The target is a bacterial four helix bundle protein with this sequence: MQDYHQLDIWNRAMDYAVAVYEFVASLPEQEKYNLASQLRRAVTSAPLNIAEGCGAASNTEFGRFLGYAYRSLKEVVTALELCERLYRSLPPDRMHSLINEGNQISKMTYGLMQKVDPGDHLR

The starting design is a 92-residue minibinder: GLTEAEEAAIRKEIEKIYRKMVQALMLDQGGENLLPRLKRDLKDERENGGENAAENIAEIKRQMKQAKKDIVAGRKKFAKLEKEVAAEKAKL

Computed backbone of the complex, before any changes:
Amino acid sequence: MQDYHQLDIWNRAMDYAVAVYEFVASLPEQEKYNLASQLRRAVTSAPLNIAEGCGAASNTEFGRFLGYAYRSLKEVVTALELCERLYRSLPPDRMHSLINEGNQISKMTYGLMQKVDPGDHLR
Amino acid sequence: GLTEAEEAAIRKEIEKIYRKMVQALMLDQGGENLLPRLKRDLKDERENGGENAAENIAEIKRQMKQAKKDIVAGRKKFAKLEKEVAAEKAKL
């Protein structure tokens, strides 16, 4: 079983989740059970699936969990882009930083997916 | 008001609480994700299990019970931490 605490993508995903939690606190109260809740759940899903994948019995199963993490990160990025369109007063540099980090972690996750299961079934 | 050092200490505590909230939601979501997989494994074992089916079924049921406990515990901890982070933020 691989120790996920030593994986760069897991540590970055955890730090990213904390940053998104800090961000959603700045959303209007009406978003508390809407976009804020969705963002917290989606961003938390990434390090969860990476960690669960490290406990997997095979590289194929590990790749499947990395796929779940990848899709969750894409959901986070899309939701942040929606926040940007809905709330134009949000600082552009902060929004660009959050979106960029999500995209970077997703690229790293996808790269690891290709390494652990390079077969035809990674789709 | 607050000094810069006092404000920094409060913000550091808020970050610690957010990290705990991430972990609490991971426990909740982990259980929620595991239950459908365990239900599928249980069905497969009941339909296609070999000589170890009874032992495997018992283990799957034990894991389902634990997953349900994890969901409840994660939700309780998250709600408690929400109150704690709000209290820390009020100091700013």
């Amino acid at each position: 079983m691989q120790d996920y605490h030593q994986l760069d993508i897991w540590n970055r995903a955890m730090d990213y989740a904390v940053a998104v939690y800090e961000f959603v606190a700045s959303l209007p109260e009406q978003e508390k059970y809407n976009l804020a809740s969705q963002l917290r759940r989606a961003v938390t899903s990434a390090p969860l699936n990476i960690a669960e994948g490290c406990g997997a019995a095979s590289n194929t199963e590990f790749g499947r969990f990395l796929g779940y993490a990848y899709r969750s990160l894409k959901e986070v990025v899309t939701a942040l882009e929606l926040c940007e369109r809905l709330y134009r007063s949000l600082p552009p540099d902060r929004m660009h930083s959050l979106i960029n980090e999500g995209n970077q972690i997703s690229k790293m996750t996808y790269g690891l997916m290709q390494k652990v299961d390079p077969g035809d079934h990674l789709r | 008001g607050l000094t810069e050092a006092e404000e920094a200490a409060i913000r550091k505590e808020i970050e610690k609480i957010y990290r705990k909230m991430v972990q609490a939601l991971m426990l909740d979501q982990g259980g929620e994700n595991l239950l459908p997989r365990l239900k599928r494994d249980l069905k497969d074992e009941r339909e296609n299990g070999g000589e170890n089916a009874a032992e495997n079924i018992a283990e799957i049921k034990r894991q389902m019970k634990q997953a349900k406990k994890d969901i409840v515990a994660g939700r309780k901890k998250f709600a408690k931490l929400e109150k704690e982070v709000a209290a820390e933020k009020a100091k700013l």

The site lay across the target's helices. Its largely nonpolar centre included Met14, Ala17, Val18, Tyr21, Thr44 and Leu48, bordered by the charges of Asp15, Glu22, Arg40, Arg41 and Glu52. The binder's first helix covered it with Tyr18, Met21, Val22, Leu25 and Met26, while binder Arg19, Asp28, Gln29, Glu32 and Arg37 made polar contacts. All structures and outcomes described here come from computed predictions, not measurements.

The first mutant, Y18A, was predicted to be strongly deleterious. Binder Tyr18 had rested against target Tyr21 and Glu22, and with alanine there the binder could not be placed reliably. Cutting the ring back to a methyl group probably removed nonpolar surface that this part of the site needed.

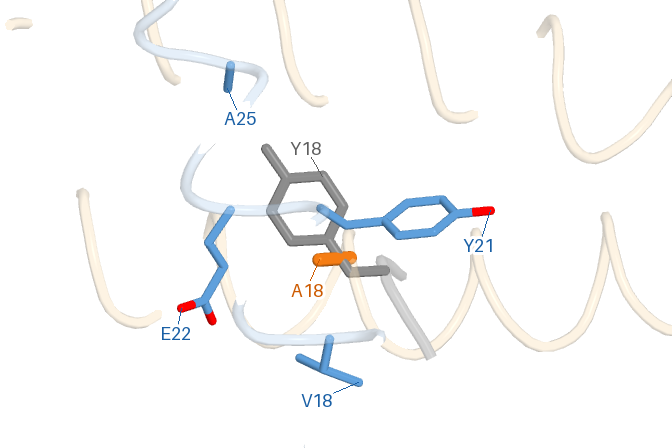
Y18A beside target Val18, Tyr21, Glu22 and Ala25, with the old side chain in gray, the new one in orange and target residues in blue. These views use one predicted model apiece and draw its polar contacts as dashes; the text counts only contacts that most of the models share.

Q23R was neutral by the score, so the starting design was kept. Binder Gln23, on the first helix, only grazed target Met14, and arginine did the same, finding no partner for its charge.

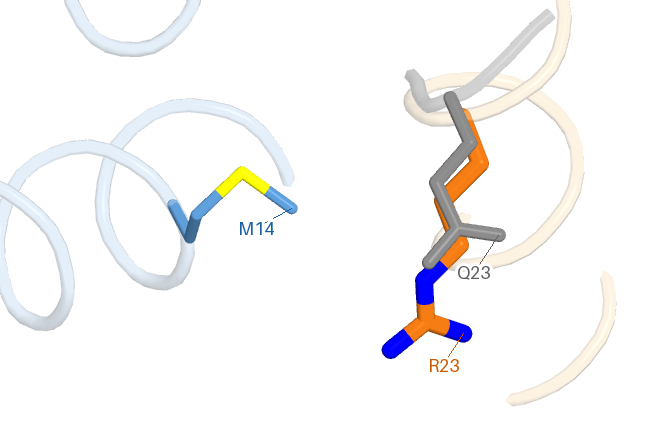
Q23R near target Met14.

With E15L and F78Y together, predicted affinity rose, and this mutant became the best design so far. On the binder's first helix, Glu15 had brushed target Val18, and Leu15 lightly touched both Val18 and Glu22. On the second helix, Phe78 had only skimmed target Tyr21 and Arg40, whereas Tyr78 formed a hydrogen bond with Arg40. The added hydroxyl may have helped, as may removing a negative charge near an acidic target residue, but neither substitution was tested alone.

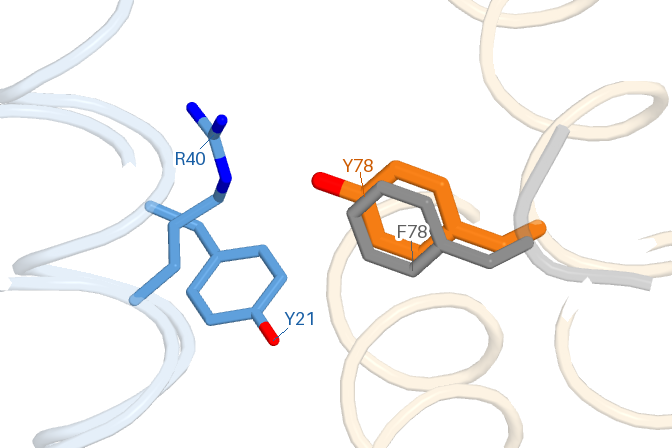
F78Y with target Tyr21 and Arg40.

Q29R gave a far poorer predicted binder. Binder Gln29 had hydrogen-bonded to the backbone of target Arg41 while lying against that residue and Thr44. The mutant had no dependable modelled placement. A longer, positive side chain plausibly fitted badly beside the target's own arginine.

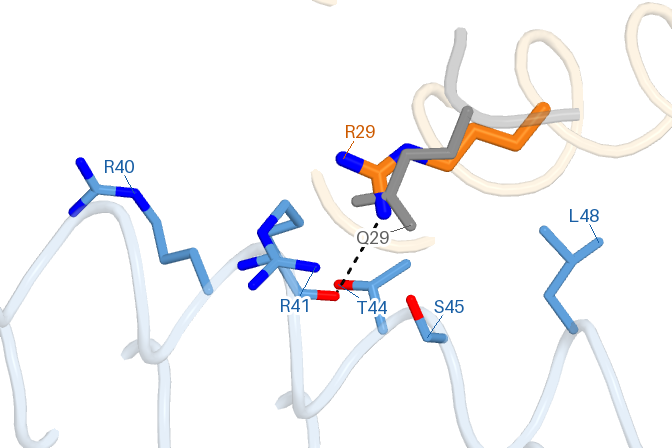
Q29R among target Arg40, Arg41, Thr44, Ser45 and Leu48.

Y78E was inferior by the score. Binder Glu78 lost the tyrosine's hydrogen bond to target Arg40 and made no lasting contact, despite carrying the opposite charge. Elsewhere, binder Gln29 gained a hydrogen bond to target Thr44, but binder Arg19, Val22 and Met26 lost their respective contacts with target Asp15, Met14 and Thr44. Glutamate may simply have been too short to reach.

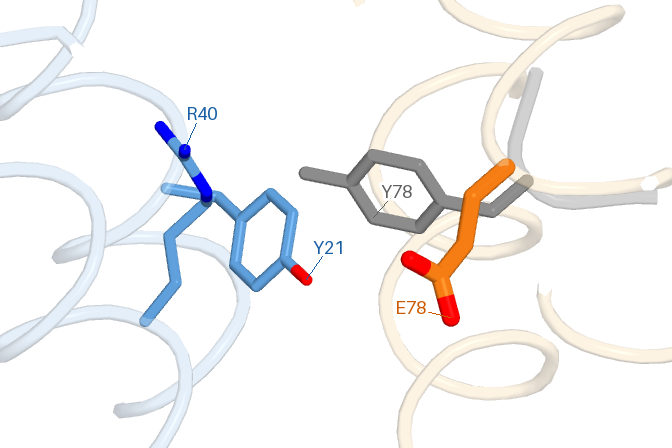
Y78E with target Tyr21 and Arg40.

Predicted affinity rose sharply with Q23E, which was carried forward. Like glutamine, binder Glu23 scarcely met target Met14, although binder Arg19 now settled against that methionine. Glutamate one helical turn from Arg19 might have steadied the arginine by charge attraction, which neither glutamine nor arginine could offer. The direct contacts did not explain so large a gain.

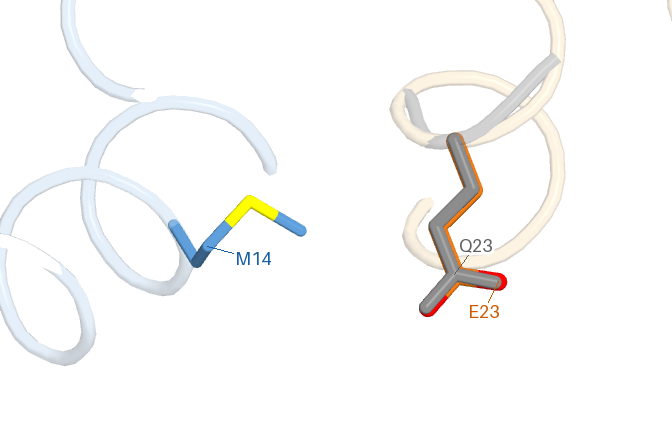
Q23E near target Met14.

M26V was predicted to be highly deleterious. Binder Met26 had nestled among target Met14, Thr44, Pro47 and Leu48, and with valine no convincing complex emerged. The short, branched side chain probably could not fill the space reached by a long, flexible methionine.

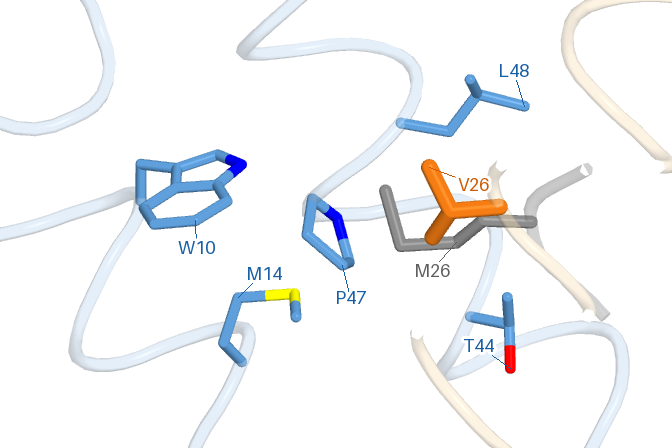
M26V among target Trp10, Met14, Thr44, Pro47 and Leu48.

L25N produced a better predicted binder and joined the best design so far. Binder Leu25 had leaned on target Arg40, Arg41 and Thr44, whereas Asn25 hydrogen-bonded to target Tyr21. A small amide may have suited these partly polar surroundings better than a purely nonpolar side chain.

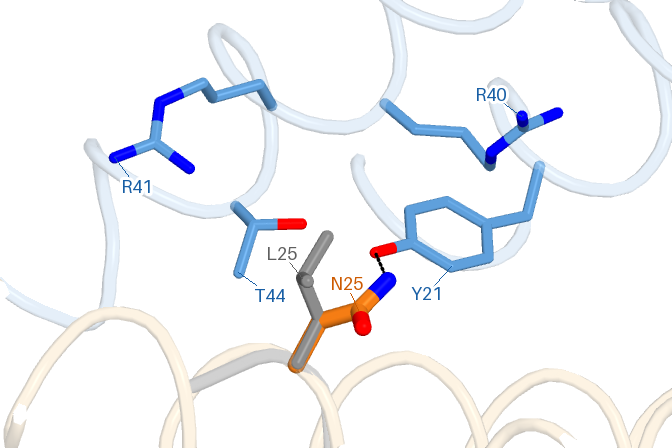
L25N with target Tyr21, Arg40, Arg41 and Thr44.

With Y18S, predicted affinity fell steeply. In place of the ring's close fit against target Tyr21 and Glu22, binder Ser18 made only glancing contact with them and with Val18. Binder Asn25 gained packing against target Tyr21, but binder Arg19 and Val22 lost target Met14, and binder Met26 lost target Pro47. Shrinking this side chain seemed to loosen the helix well beyond the substitution.

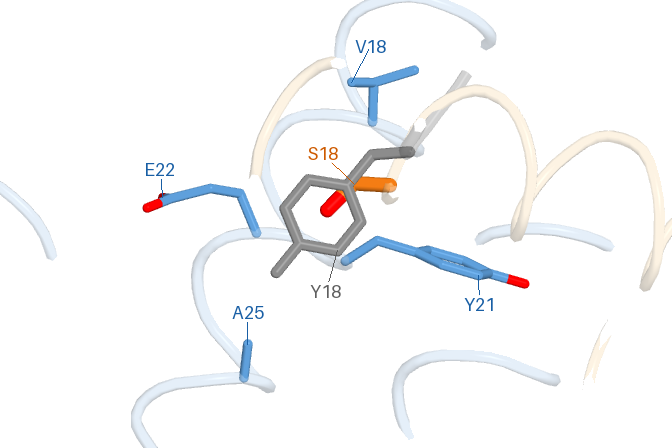
Y18S beside target Val18, Tyr21, Glu22 and Ala25.

The mutant combining R19F and R37P was inferior by the score. Binder Phe19 preserved the arginine's packing against target Met14 and Val18 but lost its salt bridge to Asp15. Binder Pro37 gave up the salt bridge to target Glu52, and proline also tends to disrupt helices. Either substitution, or both, could have caused the decline.

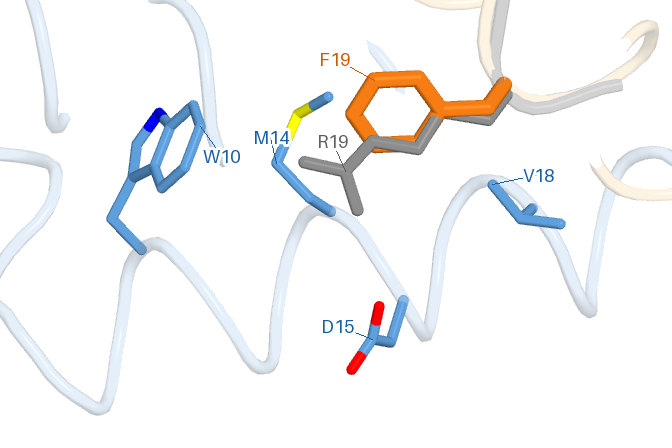
R19F with target Trp10, Met14, Asp15 and Val18.

Y18D made a much poorer predicted binder. Binder Asp18 hardly reached target Val18, Tyr21 or Glu22, so the tyrosine's packing was gone. As with alanine and serine, lost nonpolar bulk was the likely cause, perhaps compounded by repulsion from target Glu22.

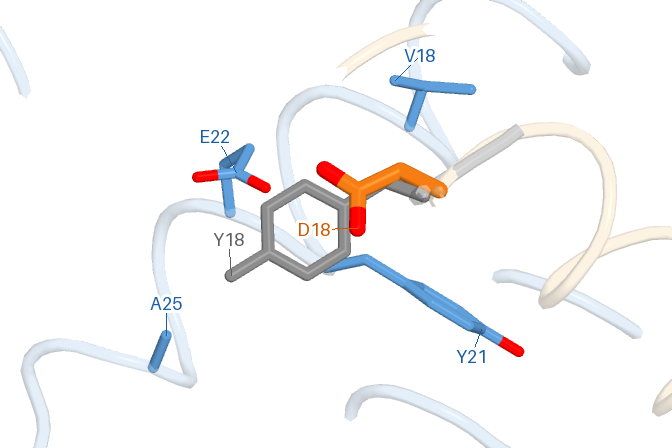
Y18D beside target Val18, Tyr21, Glu22 and Ala25.

Together, M21L and G30I were predicted to be severely deleterious. Binder Leu21 lay against target Tyr21 as methionine had, and binder Ile30 pressed on target Leu48, which glycine had only grazed. Binder Asn25 and Gln29 also gained packing against target Tyr21 and Leu48, respectively. However, target Met14 lost binder Arg19 and Val22, and target Pro47 lost binder Met26. The pair may have shifted the helix away from more valuable contacts, though their separate effects were unknown.

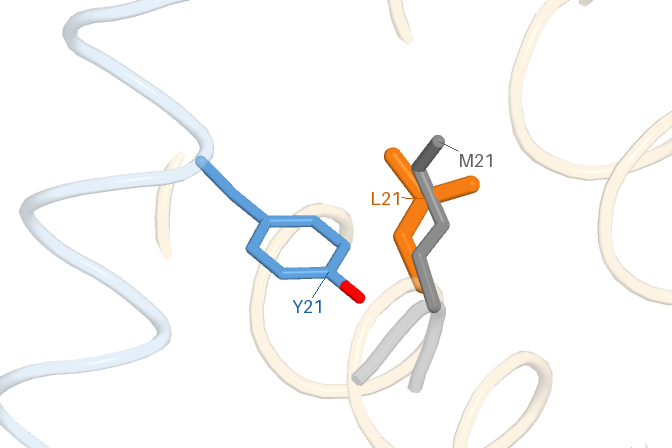
M21L next to target Tyr21.

R37K left predicted affinity about the same and was not kept. Binder Arg37 had formed a salt bridge with target Glu52, while lysine, although also positive, held no persistent contact. That salt bridge apparently contributed little.

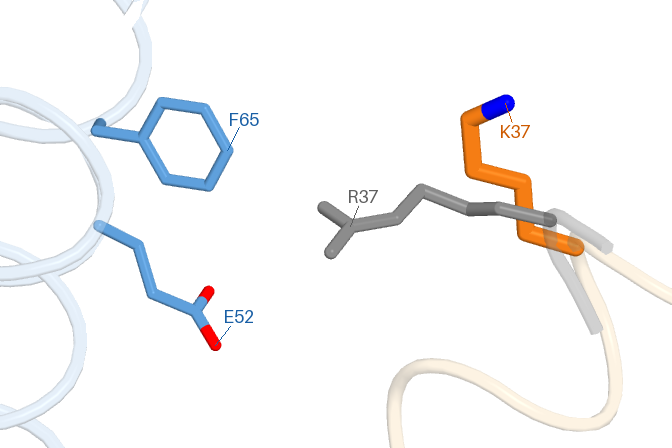
R37K with target Glu52 and Phe65.

The charge reversal R37E was also predicted to be neutral and was set aside. Binder Glu37 lost the link to target Glu52 and formed no stable replacement. Salt bridges at the edge of an interface often add little because water competes for both charges, which could explain this tolerance.

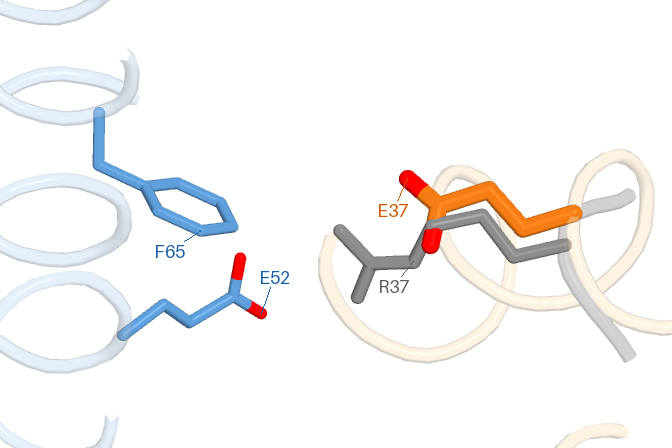
R37E with target Glu52 and Phe65.

V22M was far inferior by the score. Binder Val22 had fitted against target Met14, Ala17, Val18 and Tyr21. Methionine kept these contacts except for Val18, and binder Arg19 lost its hold on target Met14. The larger side chain probably crowded a space suited to compact valine.

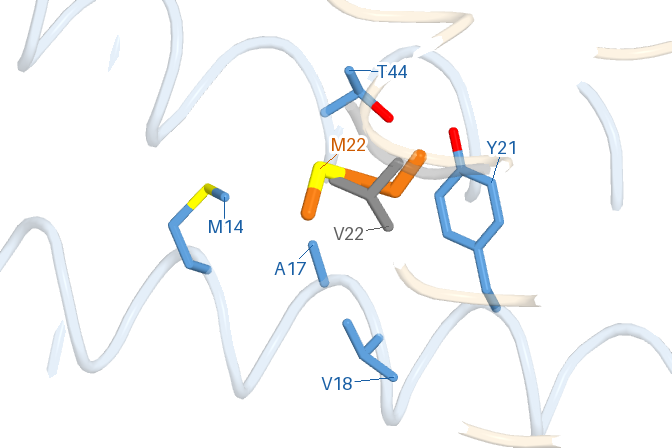
V22M among target Met14, Ala17, Val18, Tyr21 and Thr44.

K89L made no appreciable difference to the score and was not adopted. Binder Lys89, near the end of the second helix, had only brushed target Ala25, and leucine found no regular partner. Binder Arg37 picked up contact with target Phe65, without evident benefit.

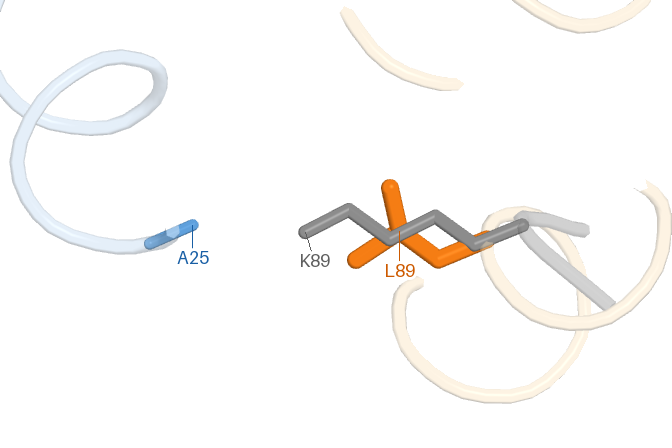
K89L near target Ala25.

Pairing Y18L with G30R was predicted to be neutral, leaving the best design so far unchanged. Binder Leu18 lay against target Val18 and Glu22, where tyrosine had met Tyr21 and Glu22. Binder Arg30 stretched along target Leu48 and Glu52 and took over the Glu52 salt bridge from binder Arg37. Either leucine was an adequate replacement, or the new arginine offset its cost.

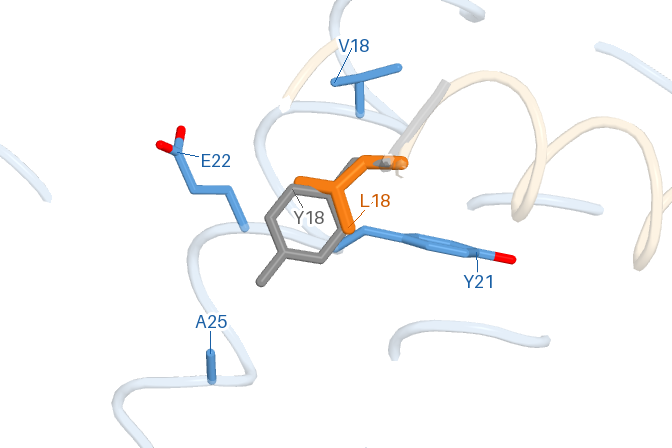
Y18L beside target Val18, Tyr21, Glu22 and Ala25.

With G30R alone, predicted affinity held steady, and the substitution was not retained. Where glycine had just skimmed target Leu48, binder Arg30 again contacted target Leu48 and Glu52 and formed a salt bridge with the latter. Since this brought no gain by itself, leucine had probably supplied enough nonpolar bulk at binder position 18 in the preceding mutant.

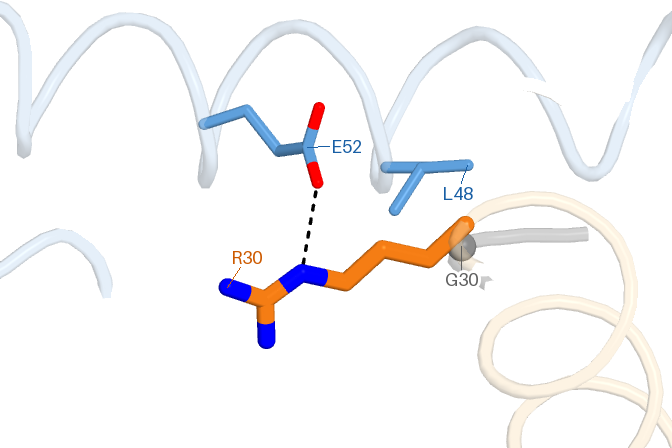
G30R with target Leu48 and Glu52.

The best design overall carried E15L, Q23E, L25N and F78Y. It was a far better predicted binder than the start, and its interface was modelled with confidence.

Its sequence is: GLTEAEEAAIRKEILKIYRKMVEANMLDQGGENLLPRLKRDLKDERENGGENAAENIAEIKRQMKQAKKDIVAGRKKYAKLEKEVAAEKAKL

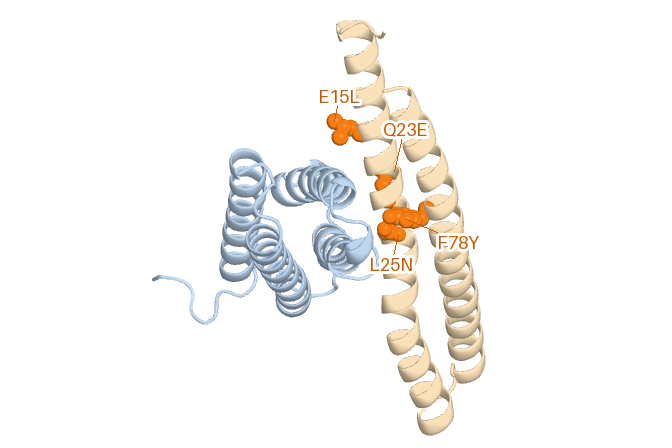
The final complex, with the target in pale blue, the binder in pale orange and the side chains that differ from the start as orange spheres.

Against this target, the predictions favored a binder helix with nonpolar side chains of well-matched size. That meant tyrosine, or possibly leucine, at position 18 beside target Tyr21 and Glu22, compact valine at 22 over target Ala17 and Val18, and long methionine at 26 reaching target Pro47 and Leu48. Around these, they favored binder Asn25 bonded to target Tyr21, binder Gln29 bonded to the backbone of target Arg41, and binder Glu23 despite its minimal direct contact. Binder Tyr78 was preferred to glutamate opposite target Arg40, while support for binder Leu15, Arg19 and Met21 came only from paired substitutions.

The predictions disfavored small or acidic side chains at binder position 18, methionine at 22, valine at 26 and arginine at 29, as well as the pairs R19F with R37P and M21L with G30I. They were largely indifferent to leucine at binder position 89 and to salt bridges with target Glu52.